# Minibinder designs against a Nocardioides DUF1801 domain-containing protein

The target was a DUF1801 domain-containing protein from Nocardioides.

Target sequence: MSPYTSVDEYVASFPTHVQIELQELRRAVRAAVPIAGERLRRGLPTFTTDGTDFLSVGVGEGHLRLEPLPRRADAELTDAMADFVEDDGLQLPLKKTPYALVGRVAARLATEAGAAPLH

Starting binder sequence: DLLRIAEYYLSGNEDIDKELSREELDEFIEYVKEDGLVDDPYALYFAFRFAQEYPDAAEELYDLFFGQ

A model of the two together, with the target as the first chain:
């Protein structure tokens, strides 16, 4: 049996400062994608739109990892992500986490996941 | 803010919370100062938890969150 049965239980398993940042990340995603659902997929918090996964969150040493990268992002979003890109995801610092960027990335990914290449 | 703390507490977070240590208290204080989290409801919840566990830190925690 998995030790985590919900995103809430997953979050509660971490040190307090990580819990604070994970809750703030969830708030930023929900503000940008109000219809987003949440579930655990492969042990990780995963946001969904209409049952389709669009963003997964992991916790590393000193950072949060968001996957995947948007397939299409305008120049402004691409520039904002640039310092945080690692392979096919974003490595965001836990200290001074850029939640505005999180919201923008989440909104773009949710759009792509809706199977609507145009907004 | 007190309503948000009560709601967080009543959500059953207590059932999954681990025992808080002095080392975590010190890291928490540093983190709140560095990140400016004095208005964050989750940070305030943990400040309350630490003050209960470590009464000798309660004045410092109060000053951190409310001492302007």

All structures and binding outcomes here were predicted by computation, not measured.

## 1. Y31K

Y31K replaced an aromatic residue in binder helix 2. The starting design lacked a reliable pose, so Tyr31 had no assignable contacts. The mutation was expected to hurt binding, and the pose remained unresolved.

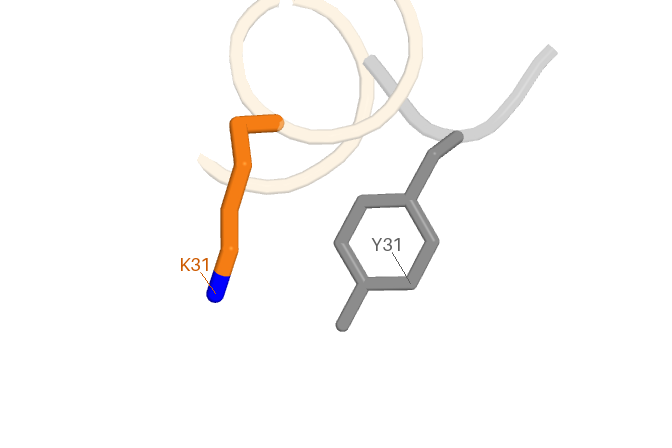
Y31K with the old binder overlaid on the new pose, old side chain gray and new orange; target residues, blue elsewhere, are too distant to appear. Only one of the repeated predictions is pictured each time, with dashes for its possible hydrogen bonds; the discussion ignores those that don't recur across predictions.

## 2. I16L + E34M + F46Y

These mutations altered a binder loop and helices 2 and 3, again without established contacts. Together they were expected to reduce affinity. No dependable pose emerged to explain why.

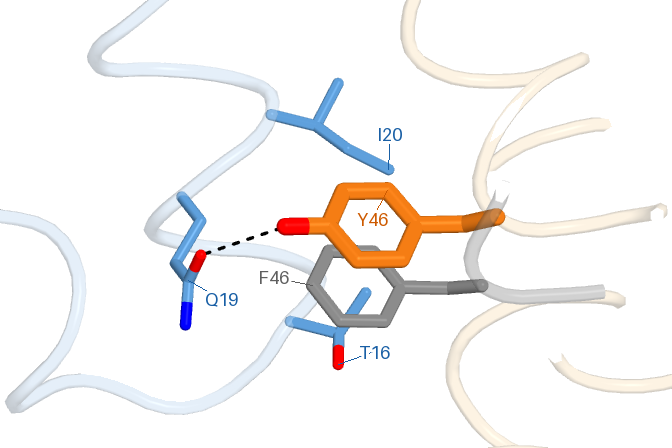
F46Y near target Thr16, Gln19 and Ile20.

## 3. N13D + K18G + D35G

Still without known contacts, the starting binder received an acid in helix 1 and glycines in a loop and helix 2. The combination was expected to hurt. Its placement stayed uncertain, though added backbone flexibility may have contributed.

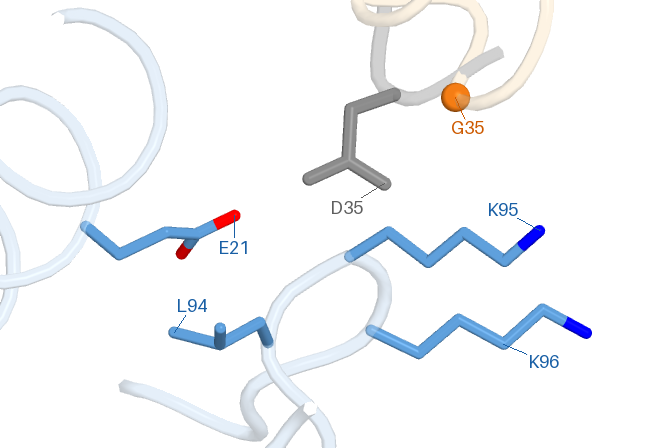
D35G near target Glu21, Leu94, Lys95 and Lys96.

## 4. E24W + A43I + F46W

Three residues in binder helices 2 and 3, none with defined partners, became larger and hydrophobic. The added bulk was expected to reduce affinity, and it produced no credible interface.

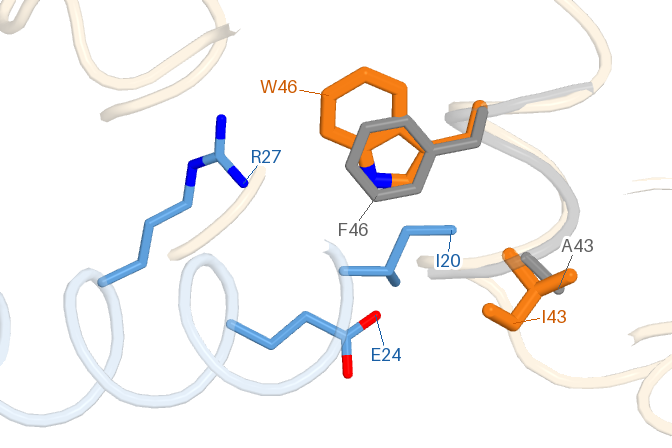
F46W and A43I near target Ile20, Glu24 and Arg27, with the old binder overlaid on the new pose.

## 5. G12K

Gly12, in binder helix 1 and also without assignable contacts, became lysine. This was expected to enhance affinity greatly, and the design became the running best. A confident pose appeared, with Lys12 forming a salt bridge to target Asp8 despite the nearby positive charge of target Arg26. The ion pair probably helped position the binder, and replacing glycine may have steadied the helix.

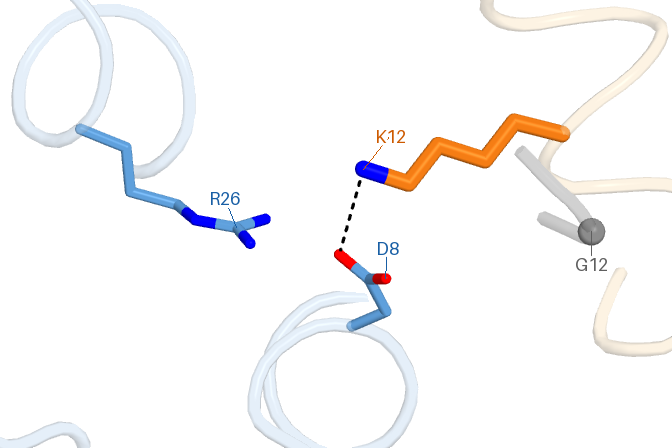
G12K near target Asp8 and Arg26, with the old binder overlaid on the new pose.

## 6. D35N

In the running best, Asp35 of helix 2 lay against target Lys95 and near the like-charged target Glu21. Neutralizing it with D35N was expected to hurt severely. The pose became unreliable. Attraction to the lysine may have mattered in this background, but the contacts did not settle the cause.

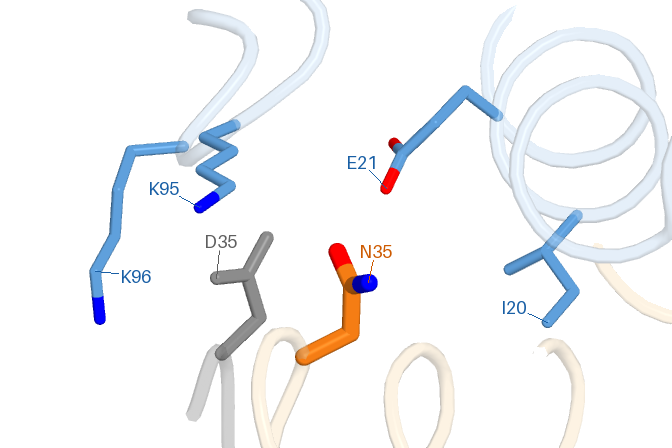
D35N overlaid on the earlier pose, near target Ile20, Glu21, Lys95 and Lys96.

## 7. Y9L + F28T + F46S

Binder Tyr9 (helix 1) hydrogen-bonded to target Arg27, Phe28 (helix 2) touched target Ile20, and Phe46 (helix 3) covered target Thr16, Gln19 and Ile20. Replacing all three was expected to reduce affinity sharply. No secure pose survived, plausibly because so much aromatic packing was removed at once.

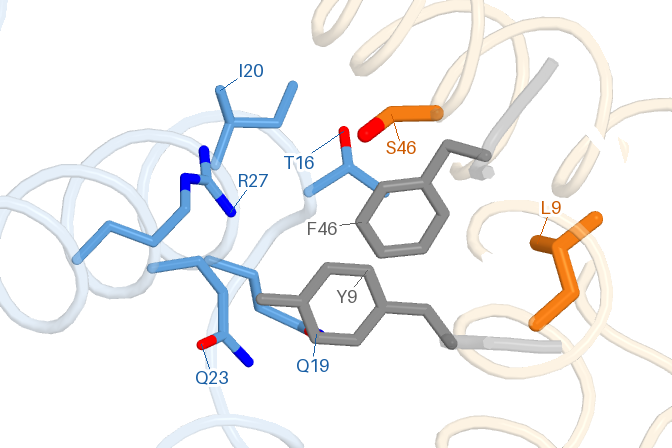
F46S and Y9L overlaid on the earlier pose, near target Thr16, Gln19, Ile20, Gln23 and Arg27.

## 8. D40S

Binder loop residue Asp40 formed a salt bridge with target Arg27 while resting against the like-charged target Glu24. D40S was expected to hurt.

Ser40 hydrogen-bonded to that glutamate, and binder Tyr31 and Asp35 gained backbone bonds to target Leu94 and Lys96. However, Arg27 lost both the salt bridge and its bond to binder Tyr9, and some helix 3 packing disappeared. These losses apparently outweighed the relief from repulsion.

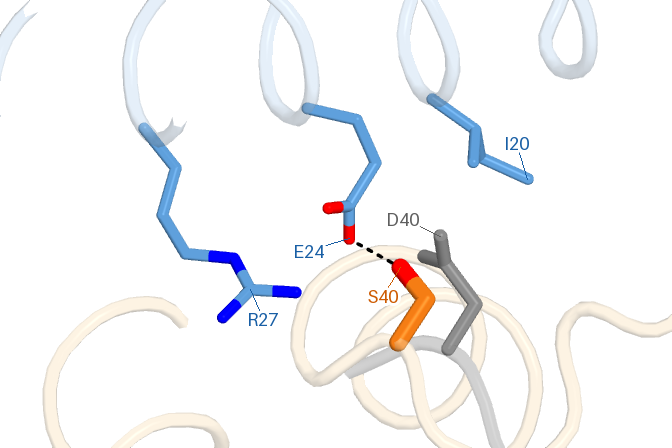
D40S near target Ile20, Glu24 and Arg27.

## 9. Y9S + F28S + Y42S

Three binder aromatics became serine. Tyr9 had engaged target Arg27, Phe28 had touched target Ile20, and Tyr42 in helix 3 had packed against target Gln19, Ile20 and Gln23, also hydrogen-bonding to Gln19. A large reduction in affinity was expected. The binder lost its defined position, probably because serines could not fill the vacated space.

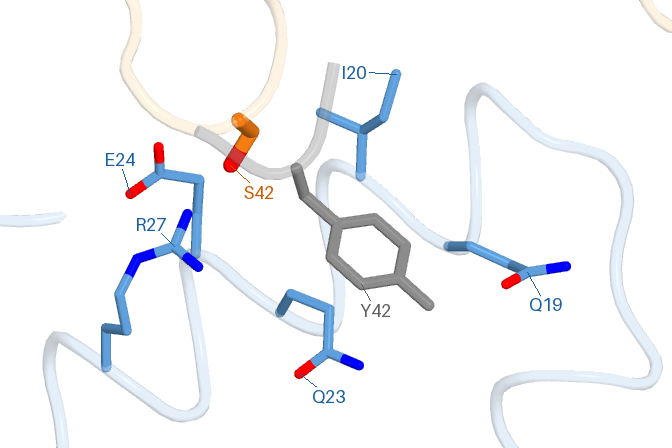
Y42S overlaid on the earlier pose, near target Gln19, Ile20, Gln23, Glu24 and Arg27.

## 10. I16P + Y31F + D35I

Binder loop residue Ile16 touched target Asp8. Binder Tyr31 contacted target His17 and Lys95 and hydrogen-bonded to Glu21, while binder Asp35 also met Lys95. The three substitutions were expected to hurt considerably. The pose dissolved, and the effects of a constrained loop, a missing hydroxyl and a lost charge could not be separated.

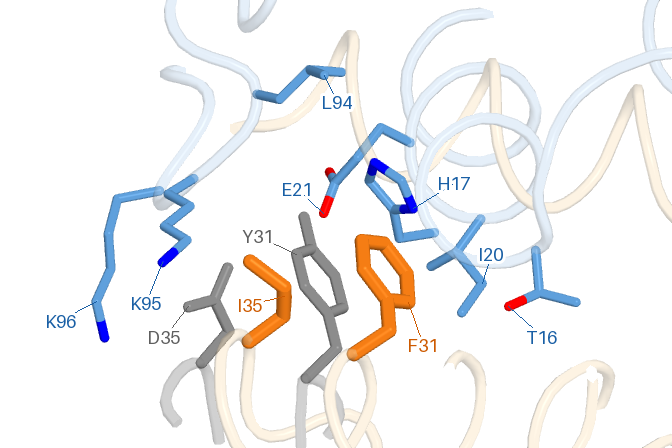
Y31F and D35I overlaid on the earlier pose, near target His17, Glu21, Lys95 and their neighbors.

## 11. Y9L

This design changed only binder Tyr9, the hydrogen-bond partner of target Arg27. Y9L alone was expected to reduce affinity greatly, leaving no trustworthy pose. Leucine lacks both ring and hydroxyl, either of which may have supported the interface. This mutation could have been enough to account for design 7.

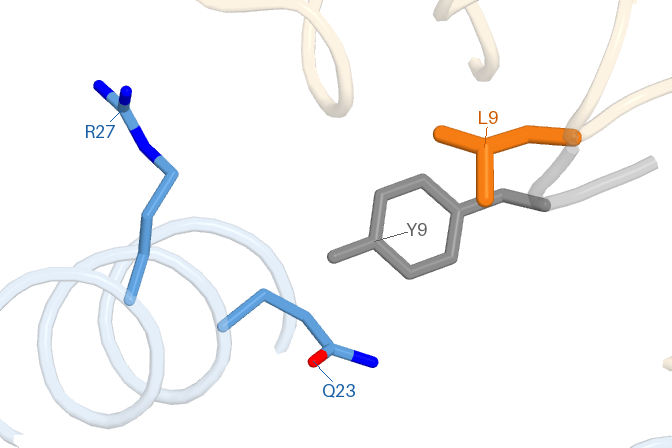
Y9L near target Gln23 and Arg27.

## 12. Y9K + L37A + F46Y

Binder Tyr9 bonded to target Arg27, loop residue Leu37 grazed target Ile20 and Glu21, and Phe46 covered target Thr16, Gln19 and Ile20. Mutating them together was expected to hurt badly. The pose was lost, as with every Tyr9 replacement, although the other mutations may have contributed.

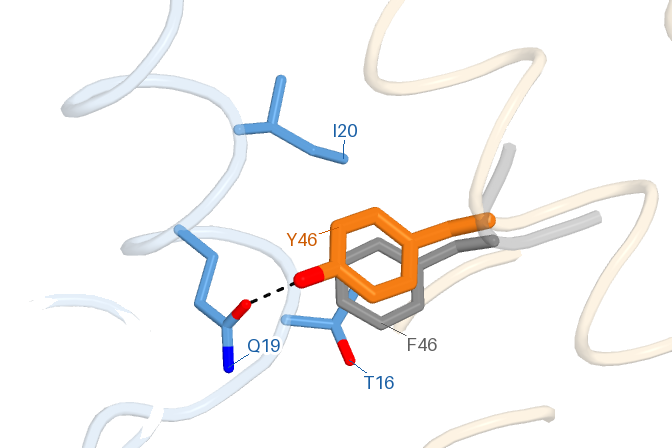
F46Y near target Thr16, Gln19 and Ile20.

## 13. L20Y

Leu20, in a binder loop, made only glancing contact with target Thr16. L20Y was expected to enhance affinity and joined G12K in the running best.

Tyr20 packed against Thr16 and hydrogen-bonded to target Gln19. Nearby, binder Ile16 met target Ala12, and binder Lys18 bonded to the backbone of target Ala12 and Phe14, though binder Ala43 lost touch with target Ile20. Tyrosine's reach and polar tip likely seated the loop more closely.

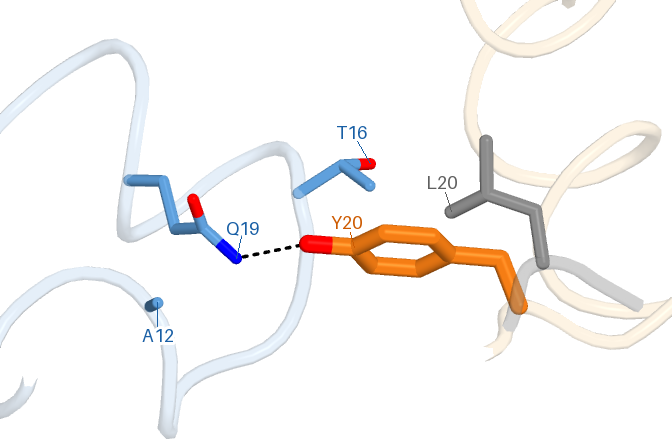
L20Y near target Ala12, Thr16 and Gln19.

## 14. D35N + L37Y + F46L

Binder Asp35 now sat near target Glu21, Leu37 brushed target Ile20, and Phe46 retained its three target partners, Thr16, Gln19 and Ile20. The combination was expected to help and became the running best.

Tyr37 packed against target Ile20, Glu21 and Glu24 and hydrogen-bonded to Glu21. Leu46 kept Thr16 and Ile20, and Asn35 made no stable contact. Binder Glu24 gained bonds to target Thr16, while binder Glu34 lost a salt bridge to target Lys95. Tyr37 was a plausible but unisolated contributor. Given design 6, the effect of D35N apparently depended on its surroundings.

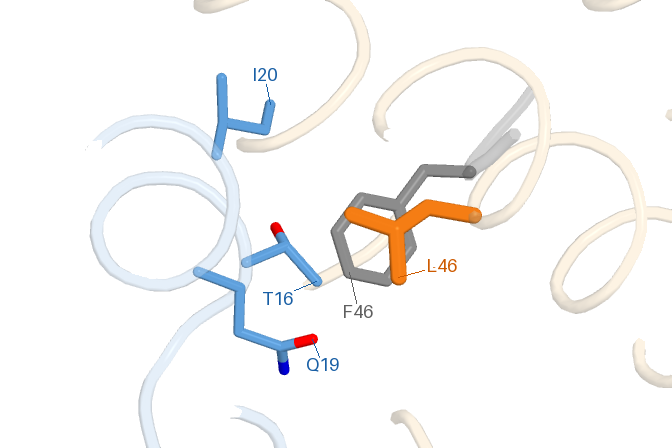
F46L near target Thr16, Gln19 and Ile20.

## 15. A58K

Ala58, in binder helix 4, had no persistent target contact. A58K was expected to leave affinity essentially unchanged and was not kept. Lys58 found no partner either. The bond between binder Tyr9 and target Arg27 disappeared, suggesting that this bond alone did not explain the importance of Tyr9.

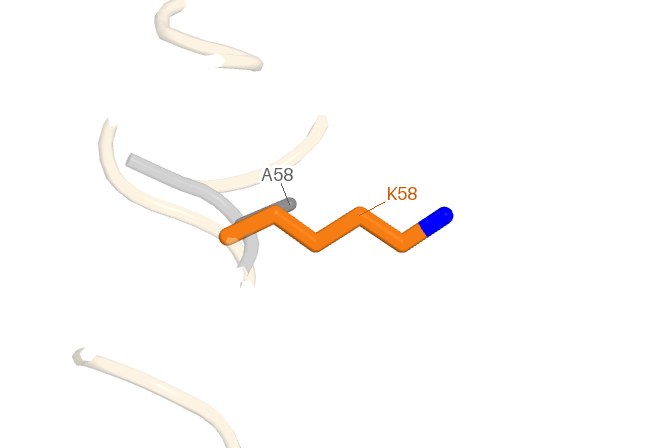
A58K, with no target residue close enough to draw.

## 16. Y37K + L46F + A58R

Binder Tyr37 lay across target Ile20, Glu21 and Glu24, Leu46 touched target Thr16 and Ile20, and Ala58 had no steady partner. These mutations were expected to enhance affinity, and all three entered the running best.

Lys37 formed salt bridges with both glutamates, and the restored Phe46 regained target Gln19. Binder Tyr31 and Pro41 picked up target Lys95 and Arg27, respectively, while Arg58 remained unengaged. Charge pairing and fuller packing probably helped, but their shares were unresolved.

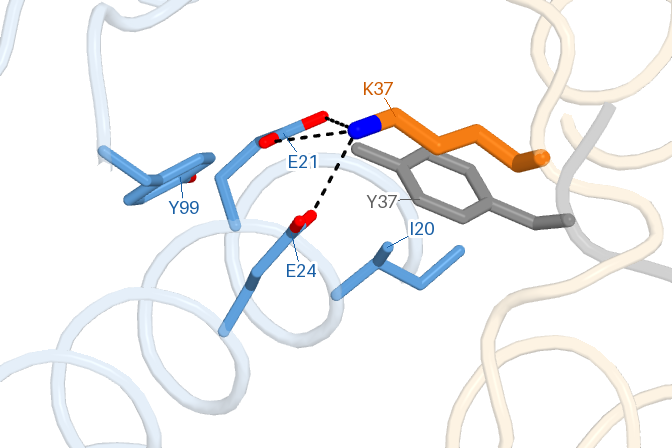
Y37K near target Ile20, Glu21, Glu24 and Tyr99.

## 17. A43Y

Ala43, in binder helix 3, rested against target Ile20. Enlarging it to tyrosine was expected to hurt substantially.

Tyr43 contacted target His17, Ile20 and Glu21 and hydrogen-bonded to Glu21, but the pose shifted. Despite some new contacts, binder Lys12, Tyr9 and Lys18 lost their links to target Asp8, Arg27 and Phe14, respectively. The ring was probably too large for the original arrangement.

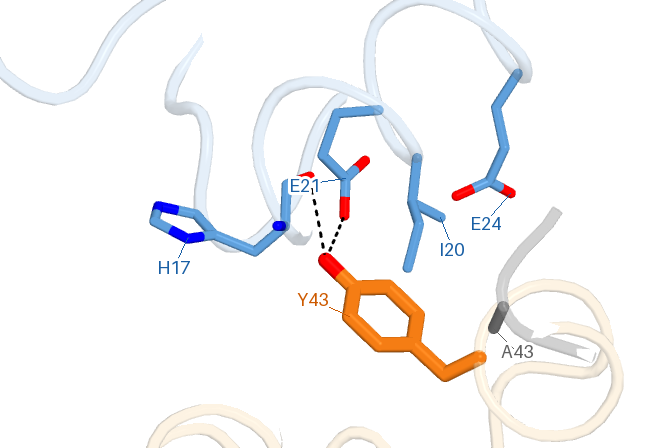
A43Y near target His17, Ile20, Glu21 and Glu24.

## 18. A47I

Ala47, also in binder helix 3, made no lasting target contact. A47I was expected to reduce affinity markedly, and no convincing pose remained. Target contacts offered no explanation, though the branched side chain may have disturbed the binder's own packing.

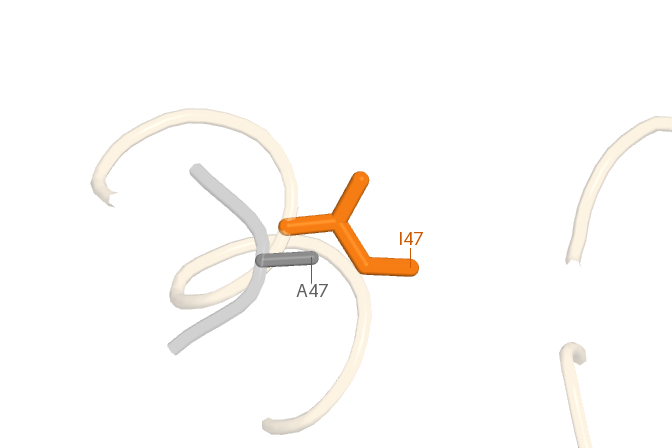
A47I overlaid on the earlier pose, with no target residue close enough to draw.

## The final design

Design 16 was the overall best, differing from the start by G12K + L20Y + D35N + L37K + A58R. It had a confident modelled interface and far better predicted binding than the start.

Final binder sequence: DLLRIAEYYLSKNEDIDKEYSREELDEFIEYVKENGKVDDPYALYFAFRFAQEYPDAREELYDLFFGQ

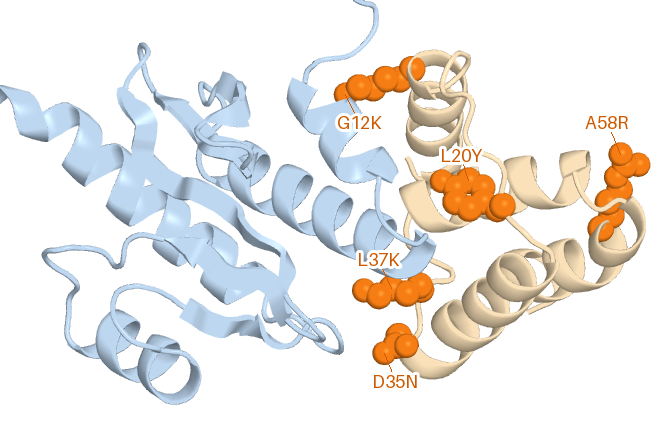
The final complex, with the target pale blue, the binder pale orange and side chains that differ from the start as orange spheres.

## What the predictions favored

The predictions favored hydrophobic packing around target Thr16 and Ile20, supplied by binder Phe28, Tyr42, Phe46 and Phe50, with a small alanine at position 43. Tyrosines suited the polar margins, where binder Tyr20 and Tyr42 bonded to target Gln19, Tyr31 to target Glu21, and Tyr9 to target Arg27. Binder Lys18 and Glu24 added bonds to the target backbone.

Complementary charges completed the interface: binder Lys12 against target Asp8, Lys37 against target Glu21 and Glu24, and Asp40 against target Arg27. Lys12 gave the largest gain attributable to one mutation, whereas Asn35 and Arg58 had no demonstrated benefit of their own.

The predictions argued against replacing binder Tyr9, removing the charge of Asp40, stripping several interface aromatics at once, or adding bulk at binder positions 43 and 47.